The starting design was a 125-residue nanobody that lay against a bacterial mRNA interferase toxin of the RelE/StbE family, part of a type II toxin-antitoxin system. All structures were computed rather than measured, and every change in binding reflects how a predictive model judged the variant's interface.

Target sequence: MIIHVHRRFKKRYVKLSPFLREKIDRVIMLFEQTPFAPSLCNHALVGALKDKRAISVTSDIRIIYEMEGEHAVVLFLDVGRHGQVYK

Starting design: DVQLVESGGGLVQPGGSLRLSCAASGRTASRNPMGWFRQAPGKEREFVVAITRRQLILDAVSLEGRFTISRDNAKNTVYLQINSLRPEDTAVYYCASSAGLRVGSMLLGEGIDYWGQGTLVTVSS

Predicted structure:
């Protein structure tokens, strides 16, 4: 798996608390092994975000991404609170 | 406990290519994520790319896929192929390794346990 990290993802990631960054790191490790693990709540998005997917870090924090080739290549587009990343 | 030795830097023309190498030594080096950072003159060190033992790759999308990392676990060596070189790629390139499986530390450059001495890449303008 290759994960490309968008500037927006990095910019928001660095502003999160150390606690949330550590949770995100654990989610990324799980995602690499098992992209559809139940705890990730991985689902396709609709509307303006069609062709994108979300995974859950906490009840409120999401990672927005795109994929190619059954997760062979992944682009992490954004991370943050539900209301921030679904706009 | 871990030593990182970079090589392969040099002077190149725009549009050219280079292959950097980083050899790791030490008992725990084979388990660590490894990656590359770079520091251009007058700028802060920035993340380029990282690879885990399991071949998970993280890179910065702003590099437009011009940077390809590979890892030889048997030799504890990572390679960085840099294609389509531009003058703005001129920097000292540092190999980095972090204990454990925290790929996010490589992304931020925070909590990096081991750094190489750096190898200079100069792209003529």
């Amino acid at each position: 798996m290759i994960i490309h990290v968008h500037r927006r993802f990095k910019k928001r990631y660095v502003k999160l608390s150390p606690f949330l960054r550590e949770k995100i790191d654990r989610v990324i490790m799980l995602f690499e092994q098992t992209p559809f693990a139940p705890s990730l709540c991985n689902h396709a998005l609709v509307g303006a975000l069609k062709d994108k997917r979300a995974i859950s870090v906490t009840s409120d924090i999401r990672i927005i991404y795109e994929m190619e080739g059954e997760h062979a290549v992944v682009l992490f587009l954004d991370v943050g609170r539900h209301g921030q990343v679904y706009k | 406990d871990v030593q990182l030795v970079e090589s392969g830097g040099g002077l190149v023309q725009p549009g050219g290519s280079l292959r950097l190498s980083c050899a790791a030594s030490g008992r725990t080096a084979s388990r660590n994520p490894m990656g590359w950072f770079r520091q251009a003159p007058g700028k802060e060190r920035e993340f380029v790319v990282a690879i885990t033992r399991r071949q998970l790759i993280l890179d910065a999308v702003s590099l437009e896929g011009r940077f390809t990392i590979s890892r030889d676990n048997a030799k504890n060596t990572v390679y960085l192929q840099i294609n389509s070189l531009r003058p703005e790629d001129t920097a000292v390139y540092y190999c980095a390794s972090s204990a454990g499986l925290r790929v996010g530390s490589m992304l931020l450059g925070e909590g990096i346990d081991y750094w190489g001495q750096g190898t200079l890449v100069t792209v003529s303008s």

Numbering is sequential along each chain and follows no antibody scheme. Around CDR2, binder Ile57, Asp59 and framework Val61 formed backbone hydrogen bonds along the target's N-terminal strand, from Met1 to Val5. Binder Leu56 and Leu58 rested against target Ile3, and binder Arg54 formed a salt bridge with target Glu32. CDR3 faced the target's helices: Leu101 met Met29, Leu107 and Leu108 met Tyr13, and Glu110 paired with Arg21. This design was the first reference, the best so far, on which each candidate was built and against which it was compared.

## Candidate 1: R54H

After R54H, the predicted affinity was lower. Histidine is shorter than arginine and mostly neutral, so it may have been unable to maintain a polar contact with target Glu32. The complex could not be modelled reliably, and the mutation was dropped.

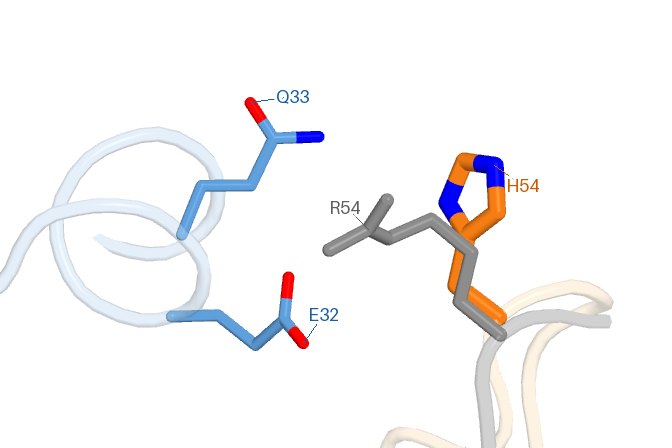
R54H beside target Glu32 and Gln33, with the old side chain gray, the new one orange and target residues blue. In every panel, a dashed line is a polar contact in that particular model; the description keeps to bonds found in a majority of the models.

## Candidate 2: L108K

With L108K in place, the binder was expected to bind far worse. The CDR3 leucine had lain against target Tyr13, Val14 and Arg21. No dependable structure emerged, but a positive charge would plausibly be unwelcome on a largely nonpolar patch bordered by arginine. Leu108 stayed.

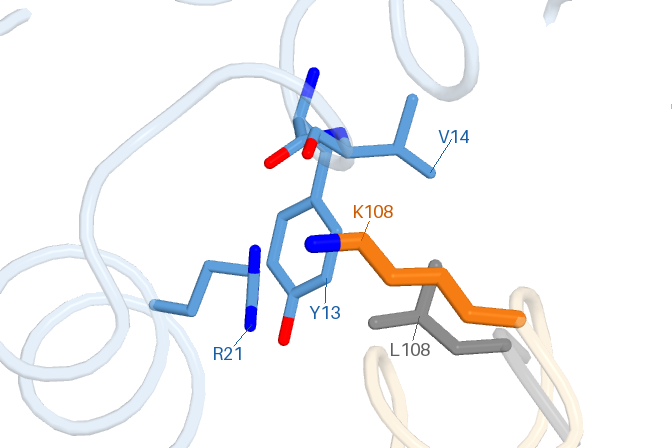
L108K, laid onto the earlier design's pose, near target Tyr13, Val14 and Arg21.

## Candidate 3: R54I and G104R

With R54I and G104R, the modelled binder held the target far less firmly. Isoleucine could offer target Glu32 no polar partner, while arginine added bulk and charge where glycine had only grazed target Tyr13 and Asp25. The binder's placement was uncertain, and either mutation could have been responsible. Neither was kept.

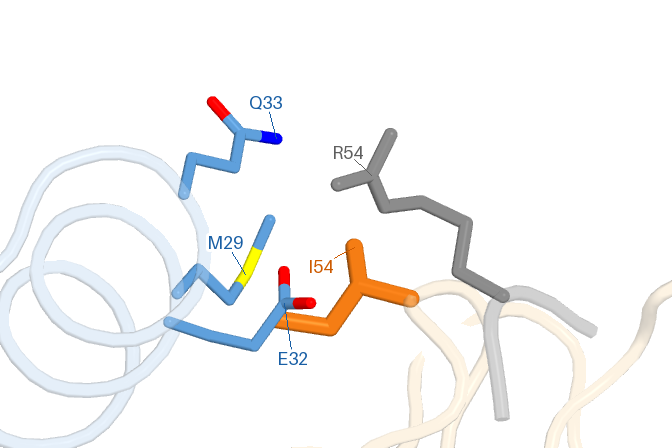
R54I, laid onto the earlier design's pose, near target Met29, Glu32 and Gln33.

## Candidate 4: L56K and D59F

After L56K and D59F, the computed affinity fell. Lysine replaced a leucine that had covered target Met1 and Ile3, and phenylalanine removed a side chain able to hydrogen-bond to target His4. The prediction gave no trustworthy arrangement and could not separate these effects. Both mutations were discarded.

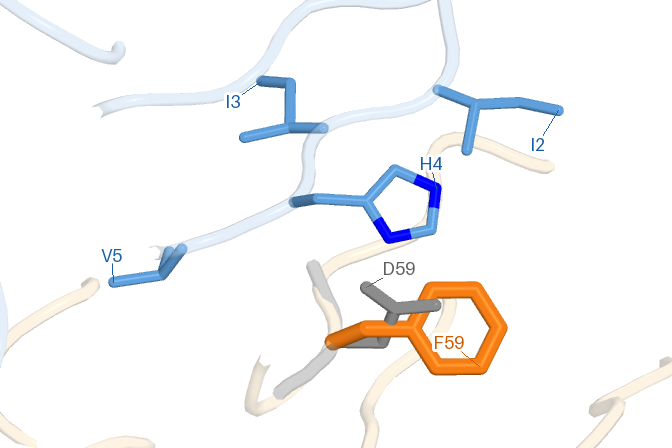
D59F beside target Ile2, Ile3, His4 and Val5.

## Candidate 5: L101G and G104L

With L101G and G104L in place, the binder was predicted to bind better. Position 101 gave up its contact with target Met29, but Leu104 settled among target Phe9, Tyr13, Ile24 and Ile28. The backbone of binder residues 103 to 105 now hydrogen-bonded to target Asp25, although binder Val61 lost its bond to the strand. Filling a hydrophobic pocket was a plausible explanation, but the mutations were not separated here. This candidate became the reference.

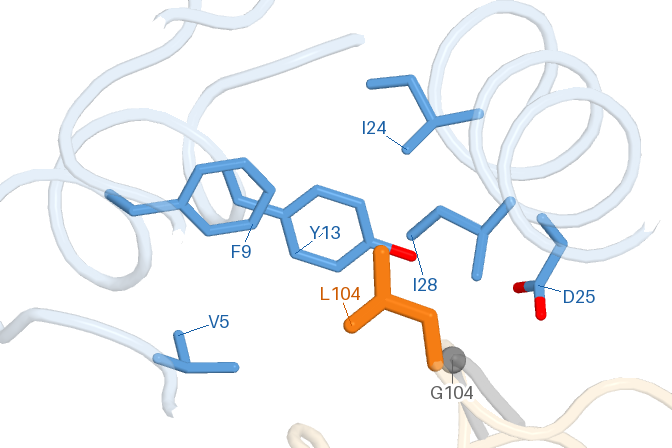
G104L among target Phe9, Tyr13, Ile24, Asp25 and Ile28.

## Candidate 6: L58K

With L58K, the binder's predicted hold was far weaker. The leucine had sat against target Ile3 and Val5, and burying a charge beside these nonpolar side chains would probably be costly. No reliable complex was available to confirm this, and Leu58 was retained.

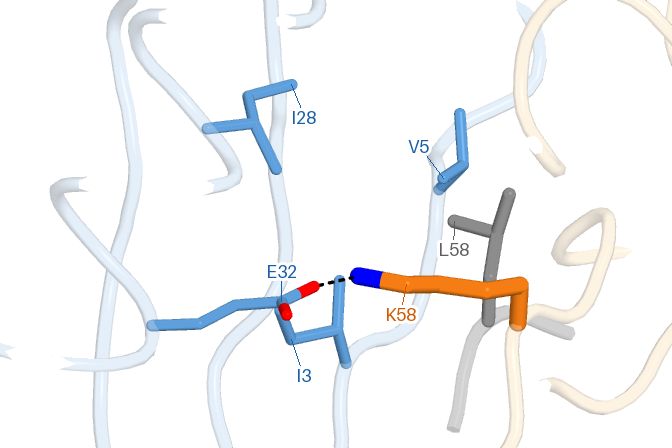
L58K near target Ile3, Val5, Ile28 and Glu32.

## Candidate 7: L108V

After L108V, the predicted affinity was higher. Valine kept the contacts with target Tyr13 and Val14 but no longer reached Arg21. Binder Ser105 gained a backbone hydrogen bond to target Tyr13, while binder Asp59 lost its bond to target His4. A smaller, still nonpolar side chain may have let the loop seat more comfortably. Val108 entered the reference.

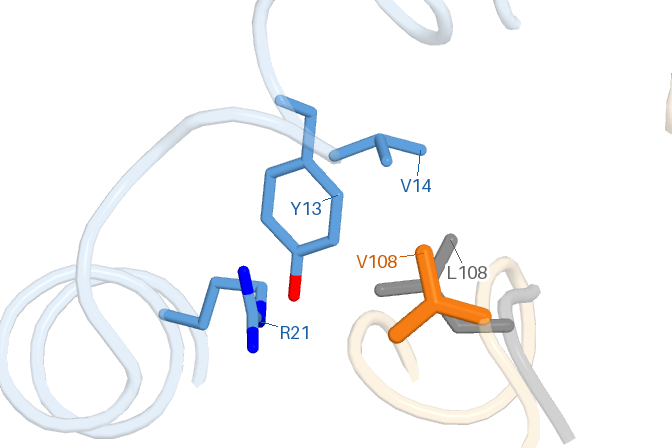
L108V against target Tyr13 and Val14, with Arg21 nearby.

## Candidate 8: I57V and D59H

With I57V and D59H in place, the binder was expected to bind worse. Both positions kept their contacts with the target strand, so local changes did not explain the result. Farther away, binder Leu104 lost target Ile24, and binder Ser105 lost hydrogen bonds to target Tyr13 and Asp25, suggesting that CDR3 had shifted. The reference was unchanged.

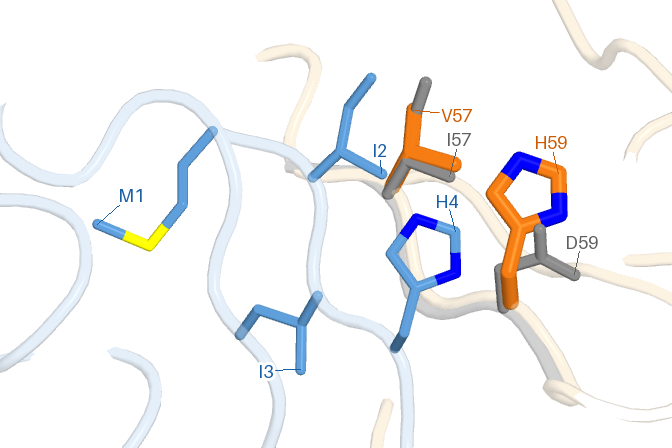
I57V and D59H along target Met1, Ile2, Ile3 and His4.

## Candidate 9: L104G

With L104G, the modelled binder held the target far less firmly. Glycine kept the backbone bond to target Asp25 but vacated the pocket of Phe9, Tyr13, Ile24 and Ile28, and neighbouring binder residues 103 and 105 lost backbone bonds. Restored contacts along the strand did not compensate. This isolated reversal supported Leu104 as an anchor for the loop, and the leucine stayed.

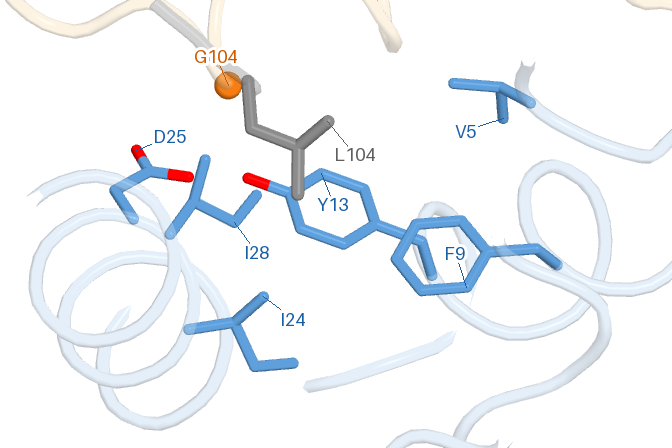
L104G at the pocket lined by target Phe9, Tyr13, Ile24 and Ile28.

## Candidate 10: R102E and L104F

After R102E and L104F, the computed affinity was far lower. Binder Arg102 had formed a salt bridge with target Asp25, whereas glutamate placed a negative charge close to both Asp25 and Glu22. Phe104 remained in the pocket and reached target Ile3 and Phe76, but lost Ile24. Repulsion was a likely contributor, though the larger ring could not be excluded. Neither mutation was adopted.

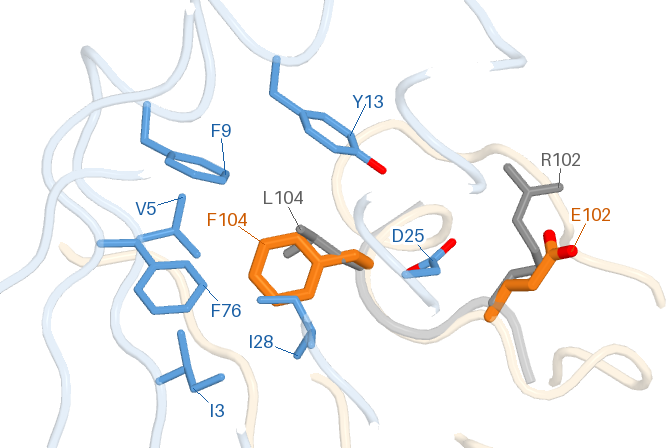
L104F and R102E, shown with target Phe9, Tyr13, Asp25, Ile28 and Phe76.

## Candidate 11: S105K

With S105K in place, the binder was predicted to bind far worse. Serine had hydrogen-bonded to target Tyr13 and Asp25 through both backbone and side chain. Lysine exchanged these bonds for a salt bridge with target Glu22, and binder Arg102 also switched from Asp25 to Glu22. The new charge pairs apparently could not replace the close-fitting network, so Ser105 remained.

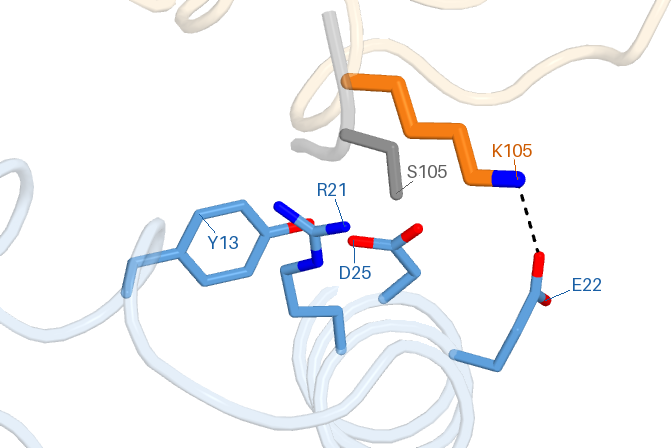
S105K near target Tyr13, Arg21, Glu22 and Asp25.

## Candidate 12: L56V and G101T

With L56V and G101T, the predicted grip was far weaker. The shorter Val56 no longer reached target Met1, Thr101 merely brushed target Met29, and binder Arg102 lost its salt bridge with target Asp25. Reduced coverage of the strand or a less flexible CDR3 could each have contributed. Both mutations were set aside.

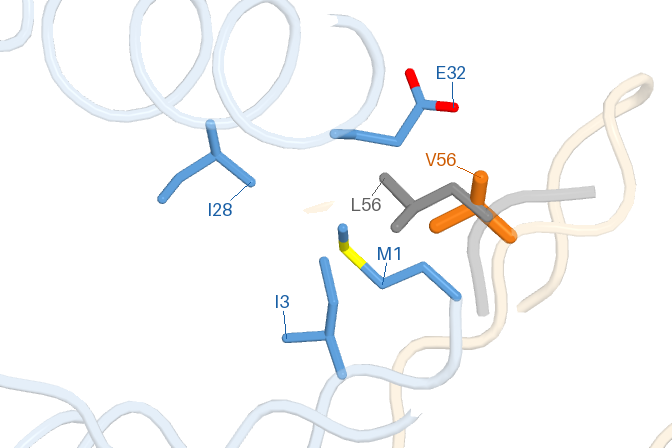
L56V near target Met1, Ile3, Ile28 and Glu32.

## Candidate 13: V103L

After V103L, the predicted affinity rose. Leucine preserved the backbone bond to target Asp25 and extended to Met29, the residue that binder Leu101 had originally covered. This added nonpolar contact seemed to outweigh the loss of target Ile24 by binder Leu104. Leu103 was carried forward.

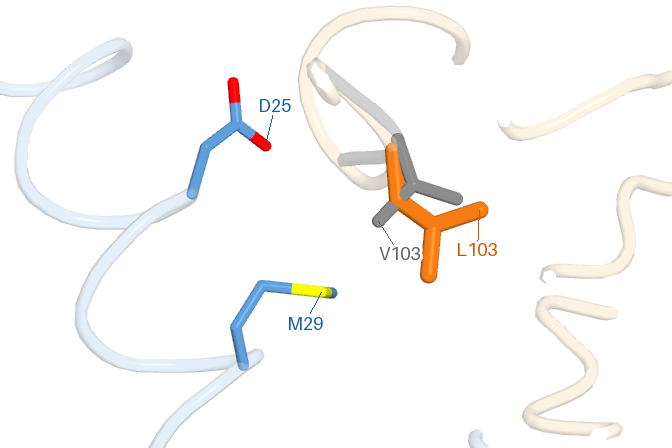
V103L beside target Asp25 and Met29.

## Candidate 14: E110Q

With E110Q in place, the binder was expected to bind far worse. Glutamine resembles glutamate in shape but lacks its charge, and the salt bridge with target Arg21 dwindled to a glancing contact. Binder Arg102 also detached from target Glu22 and Asp25, suggesting that the bridge helped position the wider loop. Glu110 was retained.

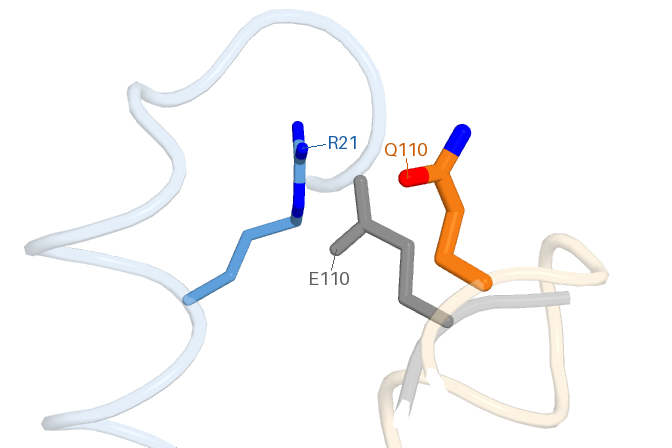
E110Q opposite target Arg21.

## Candidate 15: R54H

With R54H, now in the current reference, the modelled binder held the target less firmly. Arginine had paired with target Glu32 and leaned against Gln33, whereas histidine made no consistent contact with the target. This agreed with the first candidate, and Arg54 stayed.

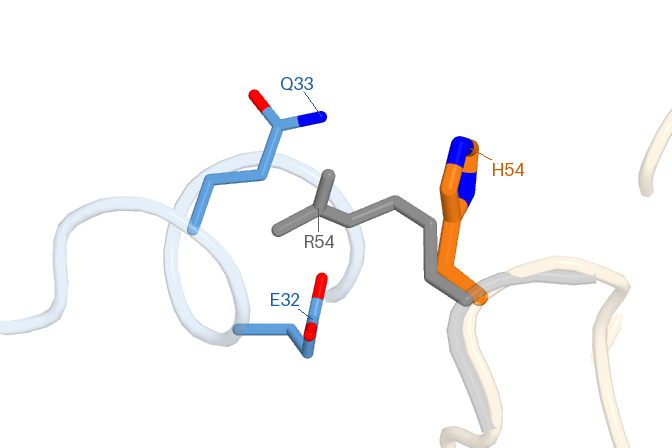
R54H near target Glu32 and Gln33.

## Candidate 16: L56F

After L56F, the computed affinity was far lower. Phenylalanine still met target Met1 and Glu32 but lost Ile3. Binder Ile57, Asp59 and Leu103 also lost close contact with target Ile2, His4 and Met29, respectively. The rigid ring probably fitted poorly and disturbed its surroundings despite being hydrophobic. Leu56 was kept.

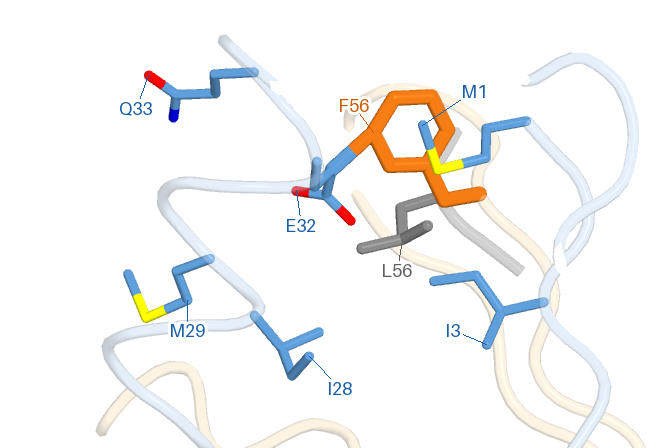
L56F among target Met1, Ile3, Met29 and Glu32.

## Candidate 17: L103I

With L103I in place, the binder was predicted to bind worse. The backbone bond to target Asp25 survived, but the contact with Met29 disappeared. Isoleucine, like the original valine, branches next to the backbone, so leucine's shape appeared to matter more than its size alone. The reference kept Leu103.

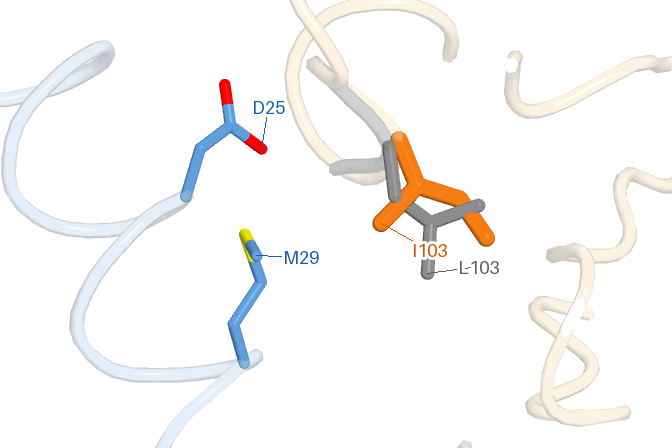
L103I beside target Asp25 and Met29.

## Candidate 18: L58V and G100P

With L58V and G100P, the modelled binder held the target more firmly. Val58 contacted target Ile3 as leucine had, and position 100 still made no lasting contact. Elsewhere, binder Asp59 and Val61 regained hydrogen bonds to target His4 and Val5, and binder Arg102 added a salt bridge with target Glu22. Valine may have suited strand pairing, or proline may have stiffened CDR3, but neither was tested alone. Both entered the reference.

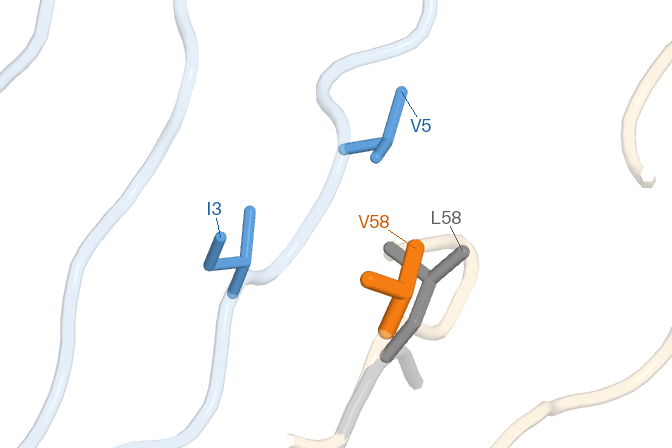
L58V beside target Ile3 and Val5.

## Candidate 19: R54S

After R54S, the predicted affinity was about the same. Serine replaced the salt bridge to target Glu32 with a hydrogen bond and gave up the contact with Gln33. A well-placed polar contact, which histidine had not supplied, thus seemed sufficient in this background. With no clear gain, Arg54 remained.

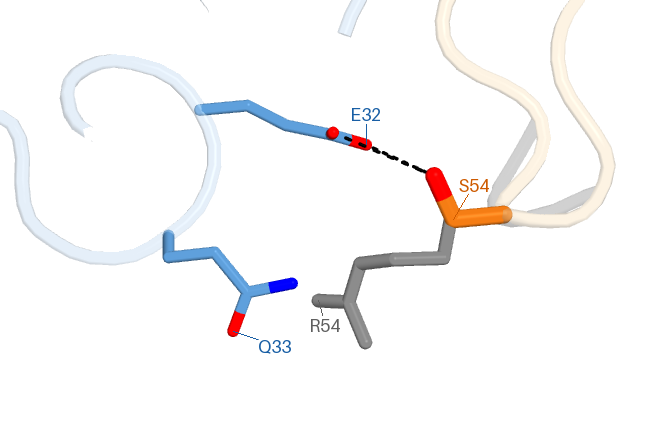
R54S near target Glu32 and Gln33.

## The final design and the target's preferences

The best design was candidate 18, which carried L58V, G100P, L101G, V103L, G104L and L108V. Its interface was modelled with confidence, and it was predicted to bind far better than the starting design.

Final design: DVQLVESGGGLVQPGGSLRLSCAASGRTASRNPMGWFRQAPGKEREFVVAITRRQLIVDAVSLEGRFTISRDNAKNTVYLQINSLRPEDTAVYYCASSAPGRLLSMLVGEGIDYWGQGTLVTVSS

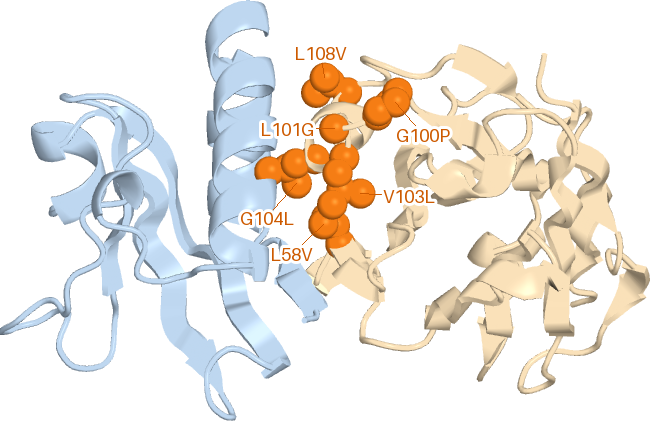
The whole final complex, with the target pale blue, the binder pale orange and side chains differing from the start as orange spheres.

Along the target's N-terminal strand, the predictions favored backbone pairing through binder residues 57, 59 and 61, flanked by aliphatic side chains: leucine at 56 and leucine or valine at 58. On the helices, they favored binder Leu104 in the pocket of target Phe9, Tyr13 and Ile28, Leu103 reaching target Met29, and a compact Val108 against target Tyr13 and Val14.

Among polar contacts, they favored binder Ser105 and the adjacent backbone bonding to target Asp25, an acidic residue at 110 opposite target Arg21, and arginine or serine at 54 beside target Glu32. Binder Arg102 complemented target Glu22 and Asp25, although it was never varied alone. The predictions argued against lysine at binder positions 58, 105 and 108, phenylalanine at 56, histidine at 54, branching next to the backbone at 103, emptying the pocket at 104, and removing the charge at 110.